The target is a methylphosphotriester-DNA alkyltransferase from Lactobacillaceae, or possibly one domain of it. The site is a mostly helical surface with a few loop residues, mixing charged side chains with aromatic and small nonpolar ones.

Target sequence: MYSLTKKRWQAIHDQDKSYNGSFIYGVATDHRVCSPSCIHGKETNPDDIRIFKTDDEALFEGFKPCSECQPFGEISDKAELVFQVKEYIAAHYKNRITLDSLSEDFHISSGILHRAFMTIADETPQNYLLRVRMFHAKKLLRDGKDSVALVGLKVGIPNLSYFNTVFKQQVGVTAVQYRRQNK

The starting design is a 90-residue helical minibinder: SILEELKKIAEDAKEEISEAKDDEEALDVAEESYQRLLKIAAKLGENPGIFKEMREPMNAIKTEKLNKEELLEQVEILISILRKYAELPQ

Structure prediction before any mutation:
């Protein structure tokens, strides 16, 4: 049984999105479970509030998800999953990584993984991979003398034409221009 | 702003962990701060060094039997790391 602390109550009343995924709350009078940022928080009596840390806890107690805020799927396990997958991508960015390969490695469906990334990080795993590769490409261009083609190869984008396209899209200037401006 | 959010999380964590009645309640509220911080970390992932720095305090909160003071210390370490990365140039 989790306490309705002063800060949890304030978060519910103020619809504080920063608490989304940390807990969900049930309204005992109508067995509705809500996200902390739910619009109904301002009208909810604190005496009726139950705190849950998982979707399963709320379901076991007979609570149904609120149609307004969609409280399920925001639970803290997804934040750790996204952190772990980002850590993996950051460590293995030179290799081929796809949504399917991440799905296999983490034993989770591609759909669930994609939704977790969009919910927690507001980007796709593939876009994060590109951002990591560009971070390292920029460093190689500033700090070294490798050709643009070799830089692309070293960050896992061996196709030079594709590398140049993505670099300009993500960074705003060409790889050659970036090196010139940052040497 | 991320820096304002980190300041609020720091204030909330200090108040709630200090006011916890025992170490079990302290862990409950510390894990809440931890989850809010993970969401910020997910938005700061452009510099991947953040994951290496956060690993040790994250593991301490999740796997060690910490008392209230130790829990607050680890949460404050996470906040300090995130503030550092939020202040780095793009």
């Amino acid at each position: 049984m989790y306490s309705l602390t002063k800060k949890r109550w304030q978060a519910i009343h103020d619809q504080d999105k920063s608490y989304n995924g940390s807990f969900i709350y049930g309204v005992a009078t109508d067995h509705r479970v809500c996200s902390p940022s739910c619009i109904h928080g301002k009208e909810t009596n604190p005496d009726d509030i139950r705190i849950f840390k998982t979707d399963d806890e709320a379901l076991f107690e007979g609570f149904k998800p609120c149609s307004e805020c969609q409280p399920f799927g925001e639970i803290s396990d997804k934040a750790e999953l996204v952190f772990q997958v980002k850590e993996y991508i950051a460590a293995h960015y030179k290799n081929r990584i796809t949504l399917d390969s991440l799905s296999e490695d983490f034993h989770i469906s591609s759909g669930i993984l994609h939704r977790a990334f969009m919910t927690i990080a507001d980007e796709t795993p593939q876009n994060y991979l590109l951002r990591v590769r560009m971070f390292h490409a920029k460093k190689l261009l500033r700090d070294g003398k490798d050709s643009v083609a070799l830089v692309g190869l070293k960050v896992g984008i061996p196709n030079l034409s594709y590398f140049n396209t993505v670099f300009k899209q993500q960074v705003g200037v060409t790889a050659v221009q970036y090196r010139r401006q940052n040497k | 702003s991320i820096l304002e959010e980190l300041k609020k999380i720091a204030e909330d964590a200090k108040e709630e962990i200090s006011e916890a009645k025992d170490d079990e309640e302290a862990l409950d509220v510390a894990e809440e701060s931890y989850q809010r911080l993970l969401k910020i970390a997910a938005k700061l992932g452009e510099n991947p060094g953040i994951f290496k720095e956060m690993r040790e305090p994250m593991n301490a909160i999740k796997t060690e039997k910490l008392n209230k003071e130790e829990l607050l210390e680890q949460v404050e370490i996470l906040i300090s790391i995130l503030r550092k990365y939020a202040e780095l140039p793009q």

All structures and outcomes here are model predictions, and none is an experimental measurement. Each candidate makes substitutions in the best design so far and is compared with it.

The first candidate, R36F + N47V, is far less likely to bind, by the model. In the binder's second helix, Arg36 hydrogen-bonds to the target's Ser18 and Tyr19, which phenylalanine's side chain cannot do. The binder's loop residue Asn47 rests against target Phe135. With both replaced, the model cannot place the binder reliably, so the cause stays uncertain.

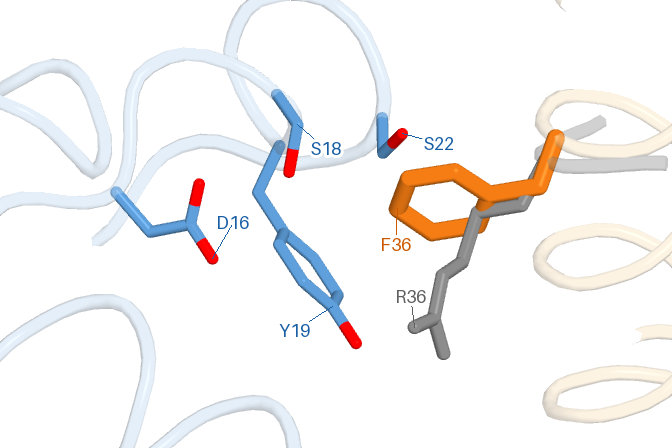
R36F, with the old side chain gray, the new one orange, and target Ser18 and Tyr19 blue. Dashes in these pictures mark polar contacts in a single prediction; a bond that most other predictions lack is treated as absent in the text.

A42V is predicted to boost binding and is kept. Near the end of helix 2, alanine offers a backbone hydrogen bond to the target's Lys86. Valine preserves it and nestles against target Val82, Phe83, Lys86, Ile120 and Ala121. Its extra methyl groups probably fill out this largely nonpolar patch.

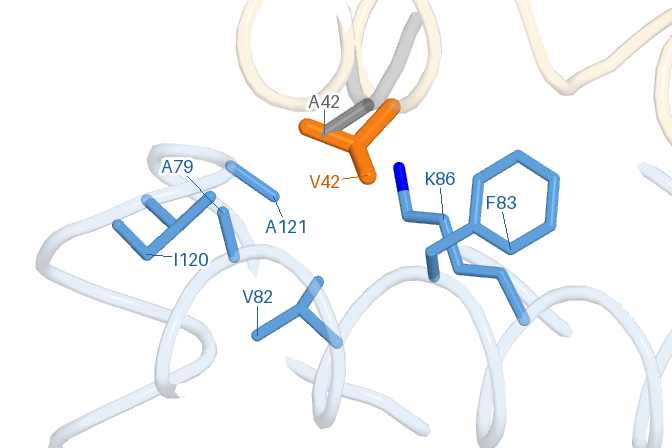
A42V among the target's Val82, Phe83, Lys86, Ile120 and Ala121.

V42A + M58L is predicted to be neutral, and the binder keeps Val42 and Met58. Alanine gives up target Ile120 and Ala121, while leucine in helix 3 meets target Phe83 as methionine does. Other contacts, including a new one between binder Lys43 and target Ile120, may offset the loss.

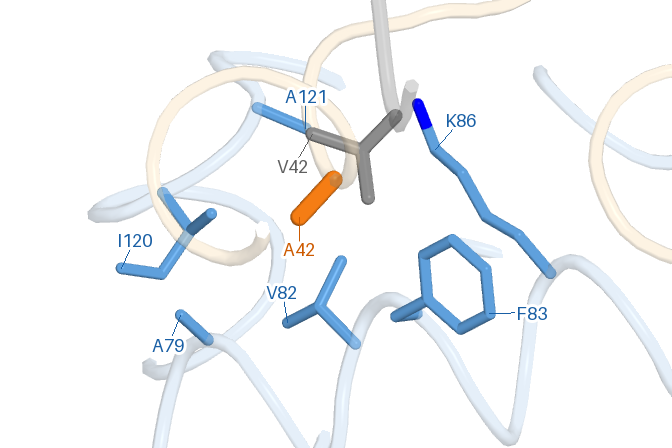
V42A beside the target's Val82, Phe83, Ile120 and Ala121.

For E16L + N47F, the predicted effect is negative. Leucine in helix 1 still lies against the target's Lys7 but cannot make glutamate's hydrogen bond to target Thr5. Binder Phe47 only grazes target Phe135, where asparagine sits snugly. Either loss could matter.

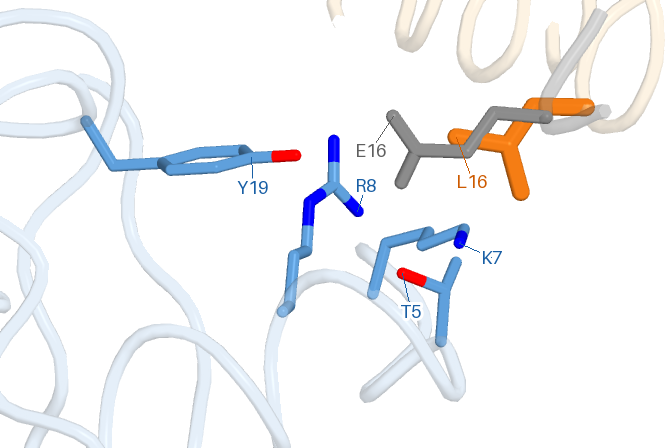
E16L near the target's Thr5 and Lys7.

V42A + E46V is predicted to diminish binding. Alanine again covers less of the nonpolar patch. In the binder's loop, Glu46 forms a salt bridge with target Arg131, whereas valine merely brushes target Phe135. Reduced packing and a missing charge pair may both contribute.

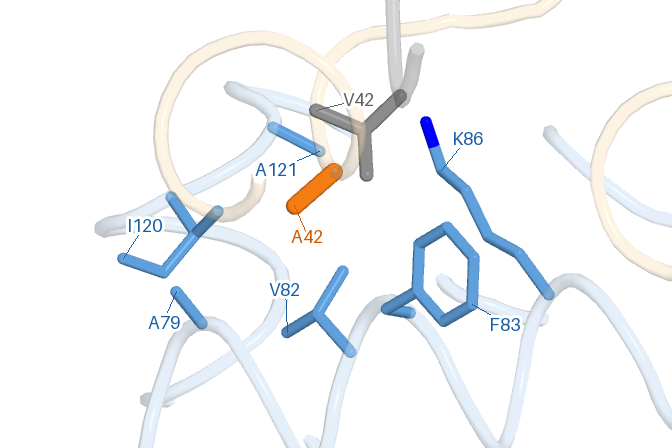
V42A with the target's Ala79, Val82, Phe83 and Lys86.

D28E + Q35R is predicted to be deleterious. Both sit in helix 2, where glutamate retains aspartate's salt bridges to the target's Arg8 and Lys53. Arginine, replacing a lightly engaged glutamine, brings a positive charge close to that same Lys53. Repulsion is a plausible cause, though neither substitution is tested alone.

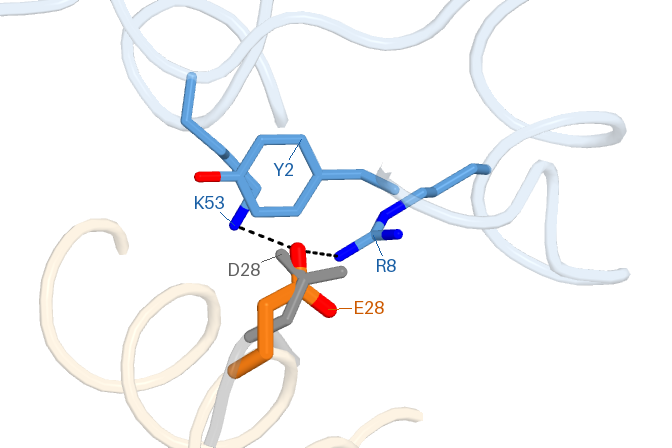
D28E next to the target's Tyr2, Arg8 and Lys53.

With K39R + F51D, the predicted effect is strongly negative. Binder Phe51, in helix 3, lies among target Phe83, Lys86, Glu87, Ala90 and Tyr128. Aspartate hydrogen-bonds to that tyrosine but covers less surface and puts an acid beside Glu87, probably a poor exchange. Binder Arg39 also lacks lysine's hydrogen bond to the backbone of target Asn20.

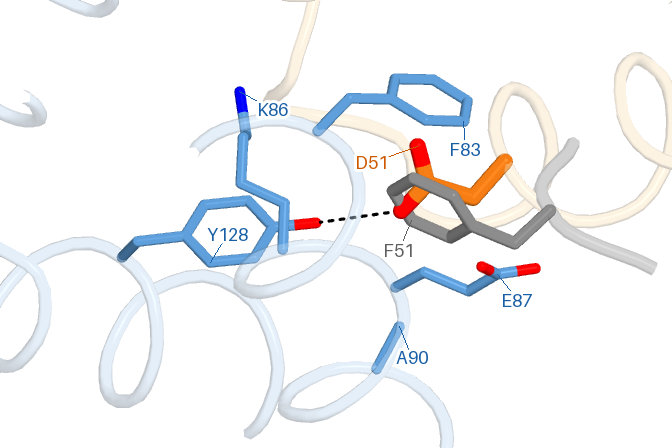
F51D amid the target's Phe83, Lys86, Glu87, Ala90 and Tyr128.

K39N + K43M is predicted to be beneficial, and both substitutions join A42V in the best design so far. Binder Asn39 hydrogen-bonds to the target backbone at Ser18 as well as Asn20, suggesting that a short amide suits this spot. One turn along helix 2, Met43 reaches target Ala121, where lysine has no lasting contact.

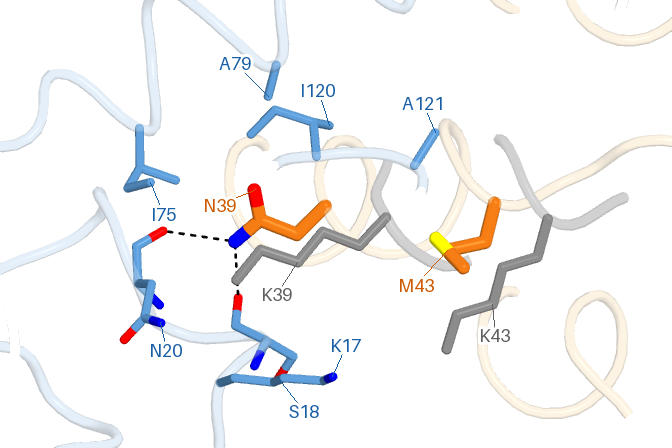
K39N + K43M with the target's Ser18, Asn20 and Ala121.

Q35R + N39R makes the design less likely to bind, by the model. Binder Gln35 now fits against target Gly21 and Ser22 and hydrogen-bonds to target Ser76, while arginine hardly engages. Binder Arg39 keeps the bond to target Asn20 but loses Ser18. Long, positive side chains seem to fit here less well than the amides.

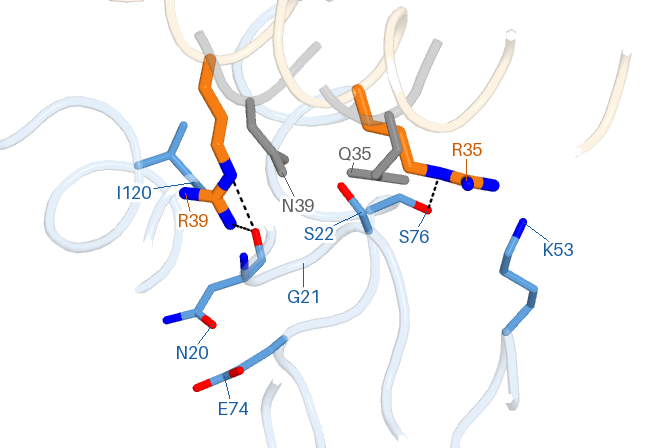
Q35R + N39R near the target's Asn20, Gly21, Ser22 and Ser76.

D28A + R55V is predicted to diminish binding sharply. Alanine removes the salt bridges to the target's Arg8 and Lys53. In helix 3, valine trades arginine's salt bridge with target Glu87 for contact with target Phe83. That packing apparently cannot replace charge pairs on two separate helices.

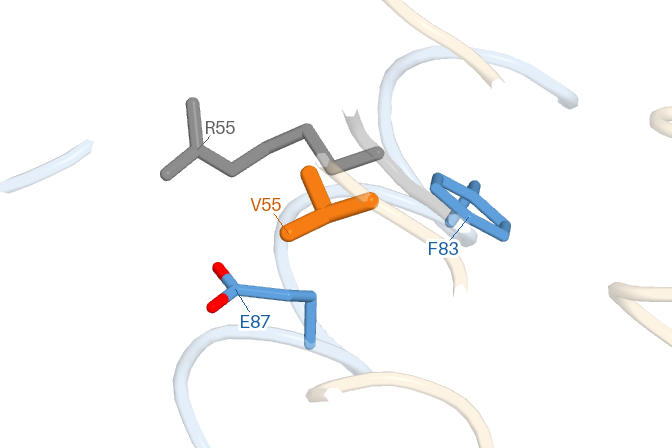
R55V beside the target's Phe83 and Glu87.

The predicted effect of L44T + P48Y is negative. Threonine in the binder's loop loses leucine's backbone hydrogen bond to target Lys86. Binder Pro48, at the start of helix 3, tucks against target Ala90, Val132 and Phe135, and tyrosine retains only Phe135. Proline's compact ring may simply fit better.

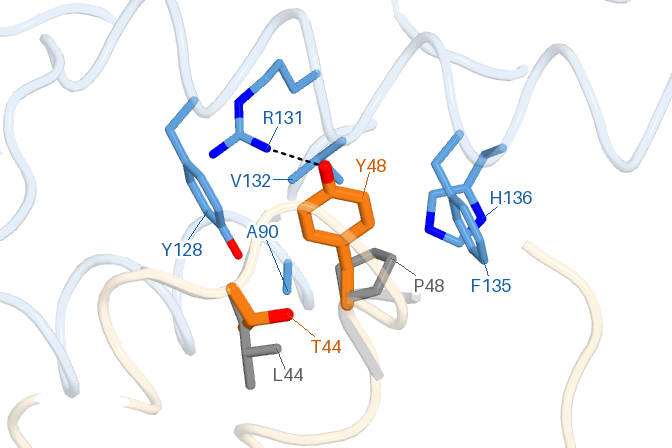
L44T + P48Y with the target's Ala90, Tyr128, Val132 and Phe135.

I2H + M54L is more likely to bind, by the model, and both substitutions carry forward. Binder position 2 makes no consistent target contact with either side chain, and position 54 only skims target Phe83 before and after. Nearby, binder Met58 gains packing against Phe83, but the contacts do not clearly explain the improvement.

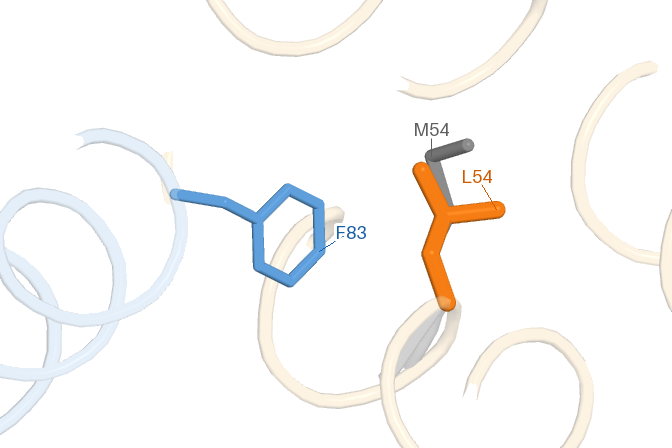
M54L near the target's Phe83.

D28P + E32R is predicted to be highly deleterious. Binder Asp28 and Glu32 both pair with target Arg8, and they also engage target Lys53 and Tyr19, respectively. Neither replacement holds a contact, and the binder shifts on the target. Charge reversal probably repels this basic patch, while proline may strain helix 2.

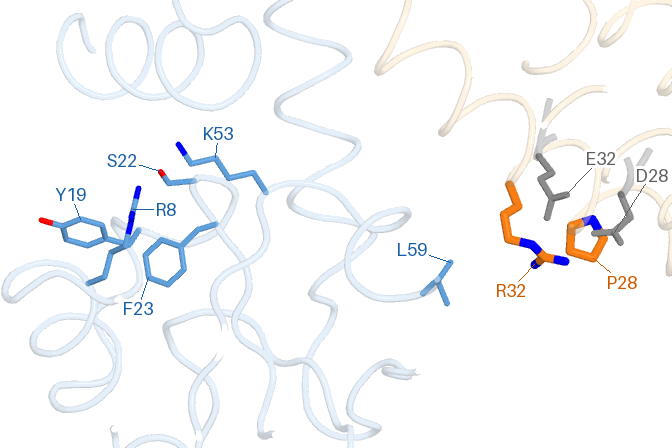
D28P + E32R with the target's Arg8, Tyr19 and Lys53.

By the model, N47F + P48M is less likely to bind. Phenylalanine again fails to reproduce asparagine's packing with target Phe135. Methionine, like tyrosine earlier, touches Phe135 but loses proline's contacts with target Ala90 and Val132. Extra nonpolar bulk seems to offer little at this corner.

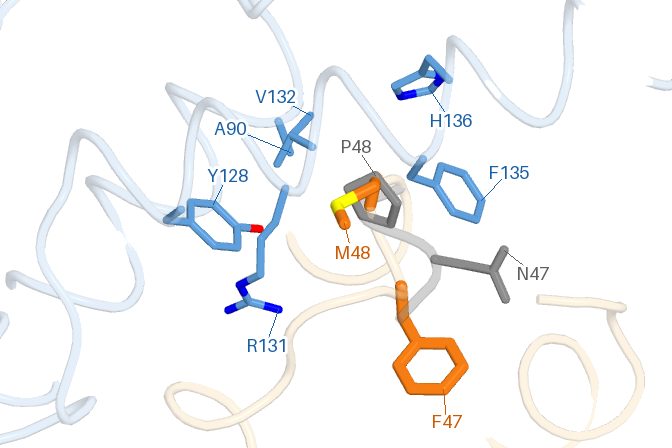
N47F + P48M beside the target's Ala90, Val132 and Phe135.

R36L + V42Y has a large negative predicted effect. No dependable bound arrangement emerges, so any explanation rests on the old contacts. Leucine cannot supply arginine's hydrogen bonds to target Ser18 and Tyr19, and tyrosine may be too large for valine's place among target Val82, Phe83 and Ile120.

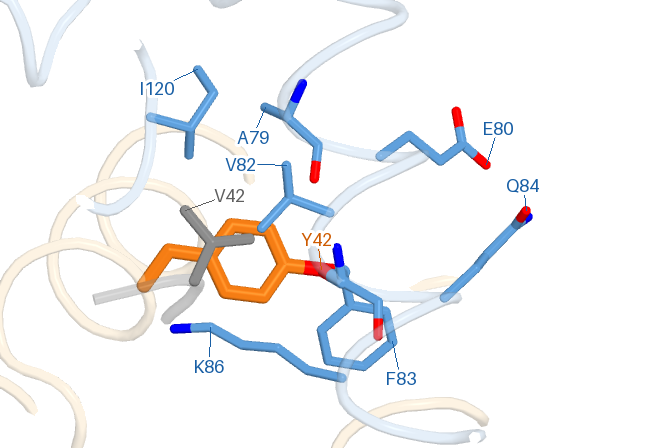
V42Y among the target's Val82, Phe83, Lys86 and Ile120.

M43K is predicted to be neutral, so methionine stays. Restoring lysine gives up contact with target Ala121 and leaves only glancing contact with target Lys86 and Ile120. Because this undoes half of K39N + K43M with little consequence, binder Asn39 probably accounts for most of that earlier gain.

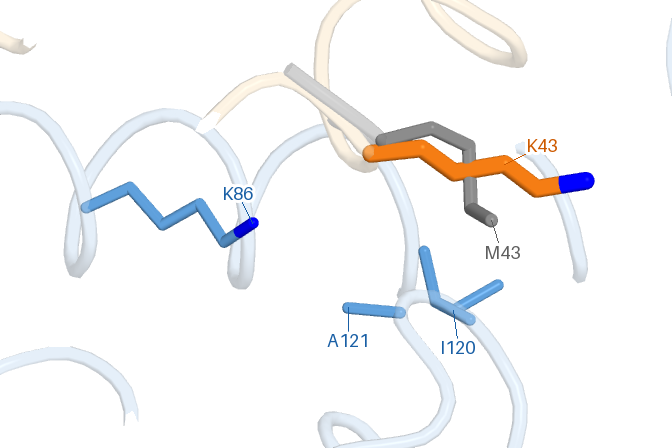
M43K near the target's Lys86, Ile120 and Ala121.

N39H + P48D is predicted to diminish binding greatly. Histidine bonds to the target backbone at Lys17 in place of Ser18 and Asn20. Aspartate gains a salt bridge with target Lys139 but loses proline's packing against target Ala90 and Val132. The new interactions apparently do not make up for the old ones.

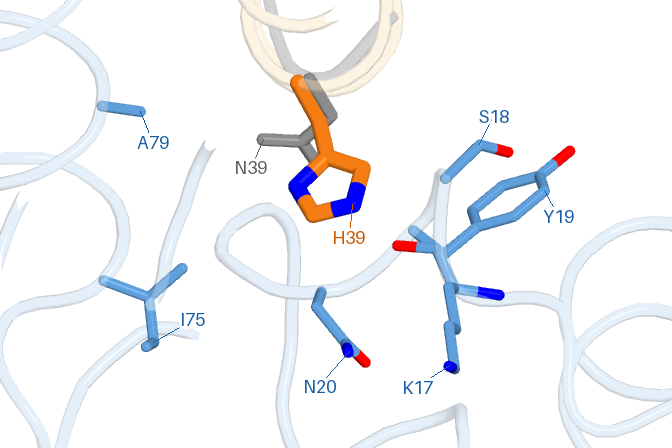
N39H with the target's Lys17, Ser18 and Asn20.

The best design overall carries I2H + K39N + A42V + K43M + M54L and is far more likely to bind than the starting design, by the model. Its interface is predicted with confidence.

Final sequence: SHLEELKKIAEDAKEEISEAKDDEEALDVAEESYQRLLNIAVMLGENPGIFKELREPMNAIKTEKLNKEELLEQVEILISILRKYAELPQ

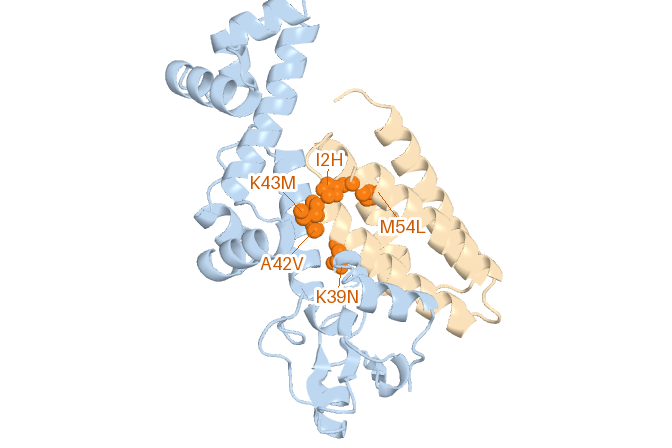
The final complex, with the target pale blue, the binder pale orange, and side chains that differ from the start as orange spheres.

For this target, the predictions favor a nonpolar center flanked by matched charges and hydrogen bonds. Binder Leu38, Ala41, Val42, Phe51 and Met58 surround the target's Phe83. The clearest evidence is for a small branched side chain at binder position 42, while an aromatic ring appears to suit 51 and a compact proline 48.

Around that center, the model favors acids at binder positions 28 and 32, facing the target's Arg8 and Lys53, and arginine at 55, facing its Glu87. Binder Gln35, Arg36 and Asn39 supply hydrogen bonds to the target's Ser76 and its Ser18 to Asn20 stretch. Binder position 43 accepts either methionine or lysine.

Most of these preferences are inferred from paired substitutions. With that caveat, the predictions argue against removing the binder's salt bridges, placing arginine at 35 or 39, making 36 nonpolar, adding bulk at 47 or 48, crowding 42 with tyrosine, or putting an acid at 48 or 51.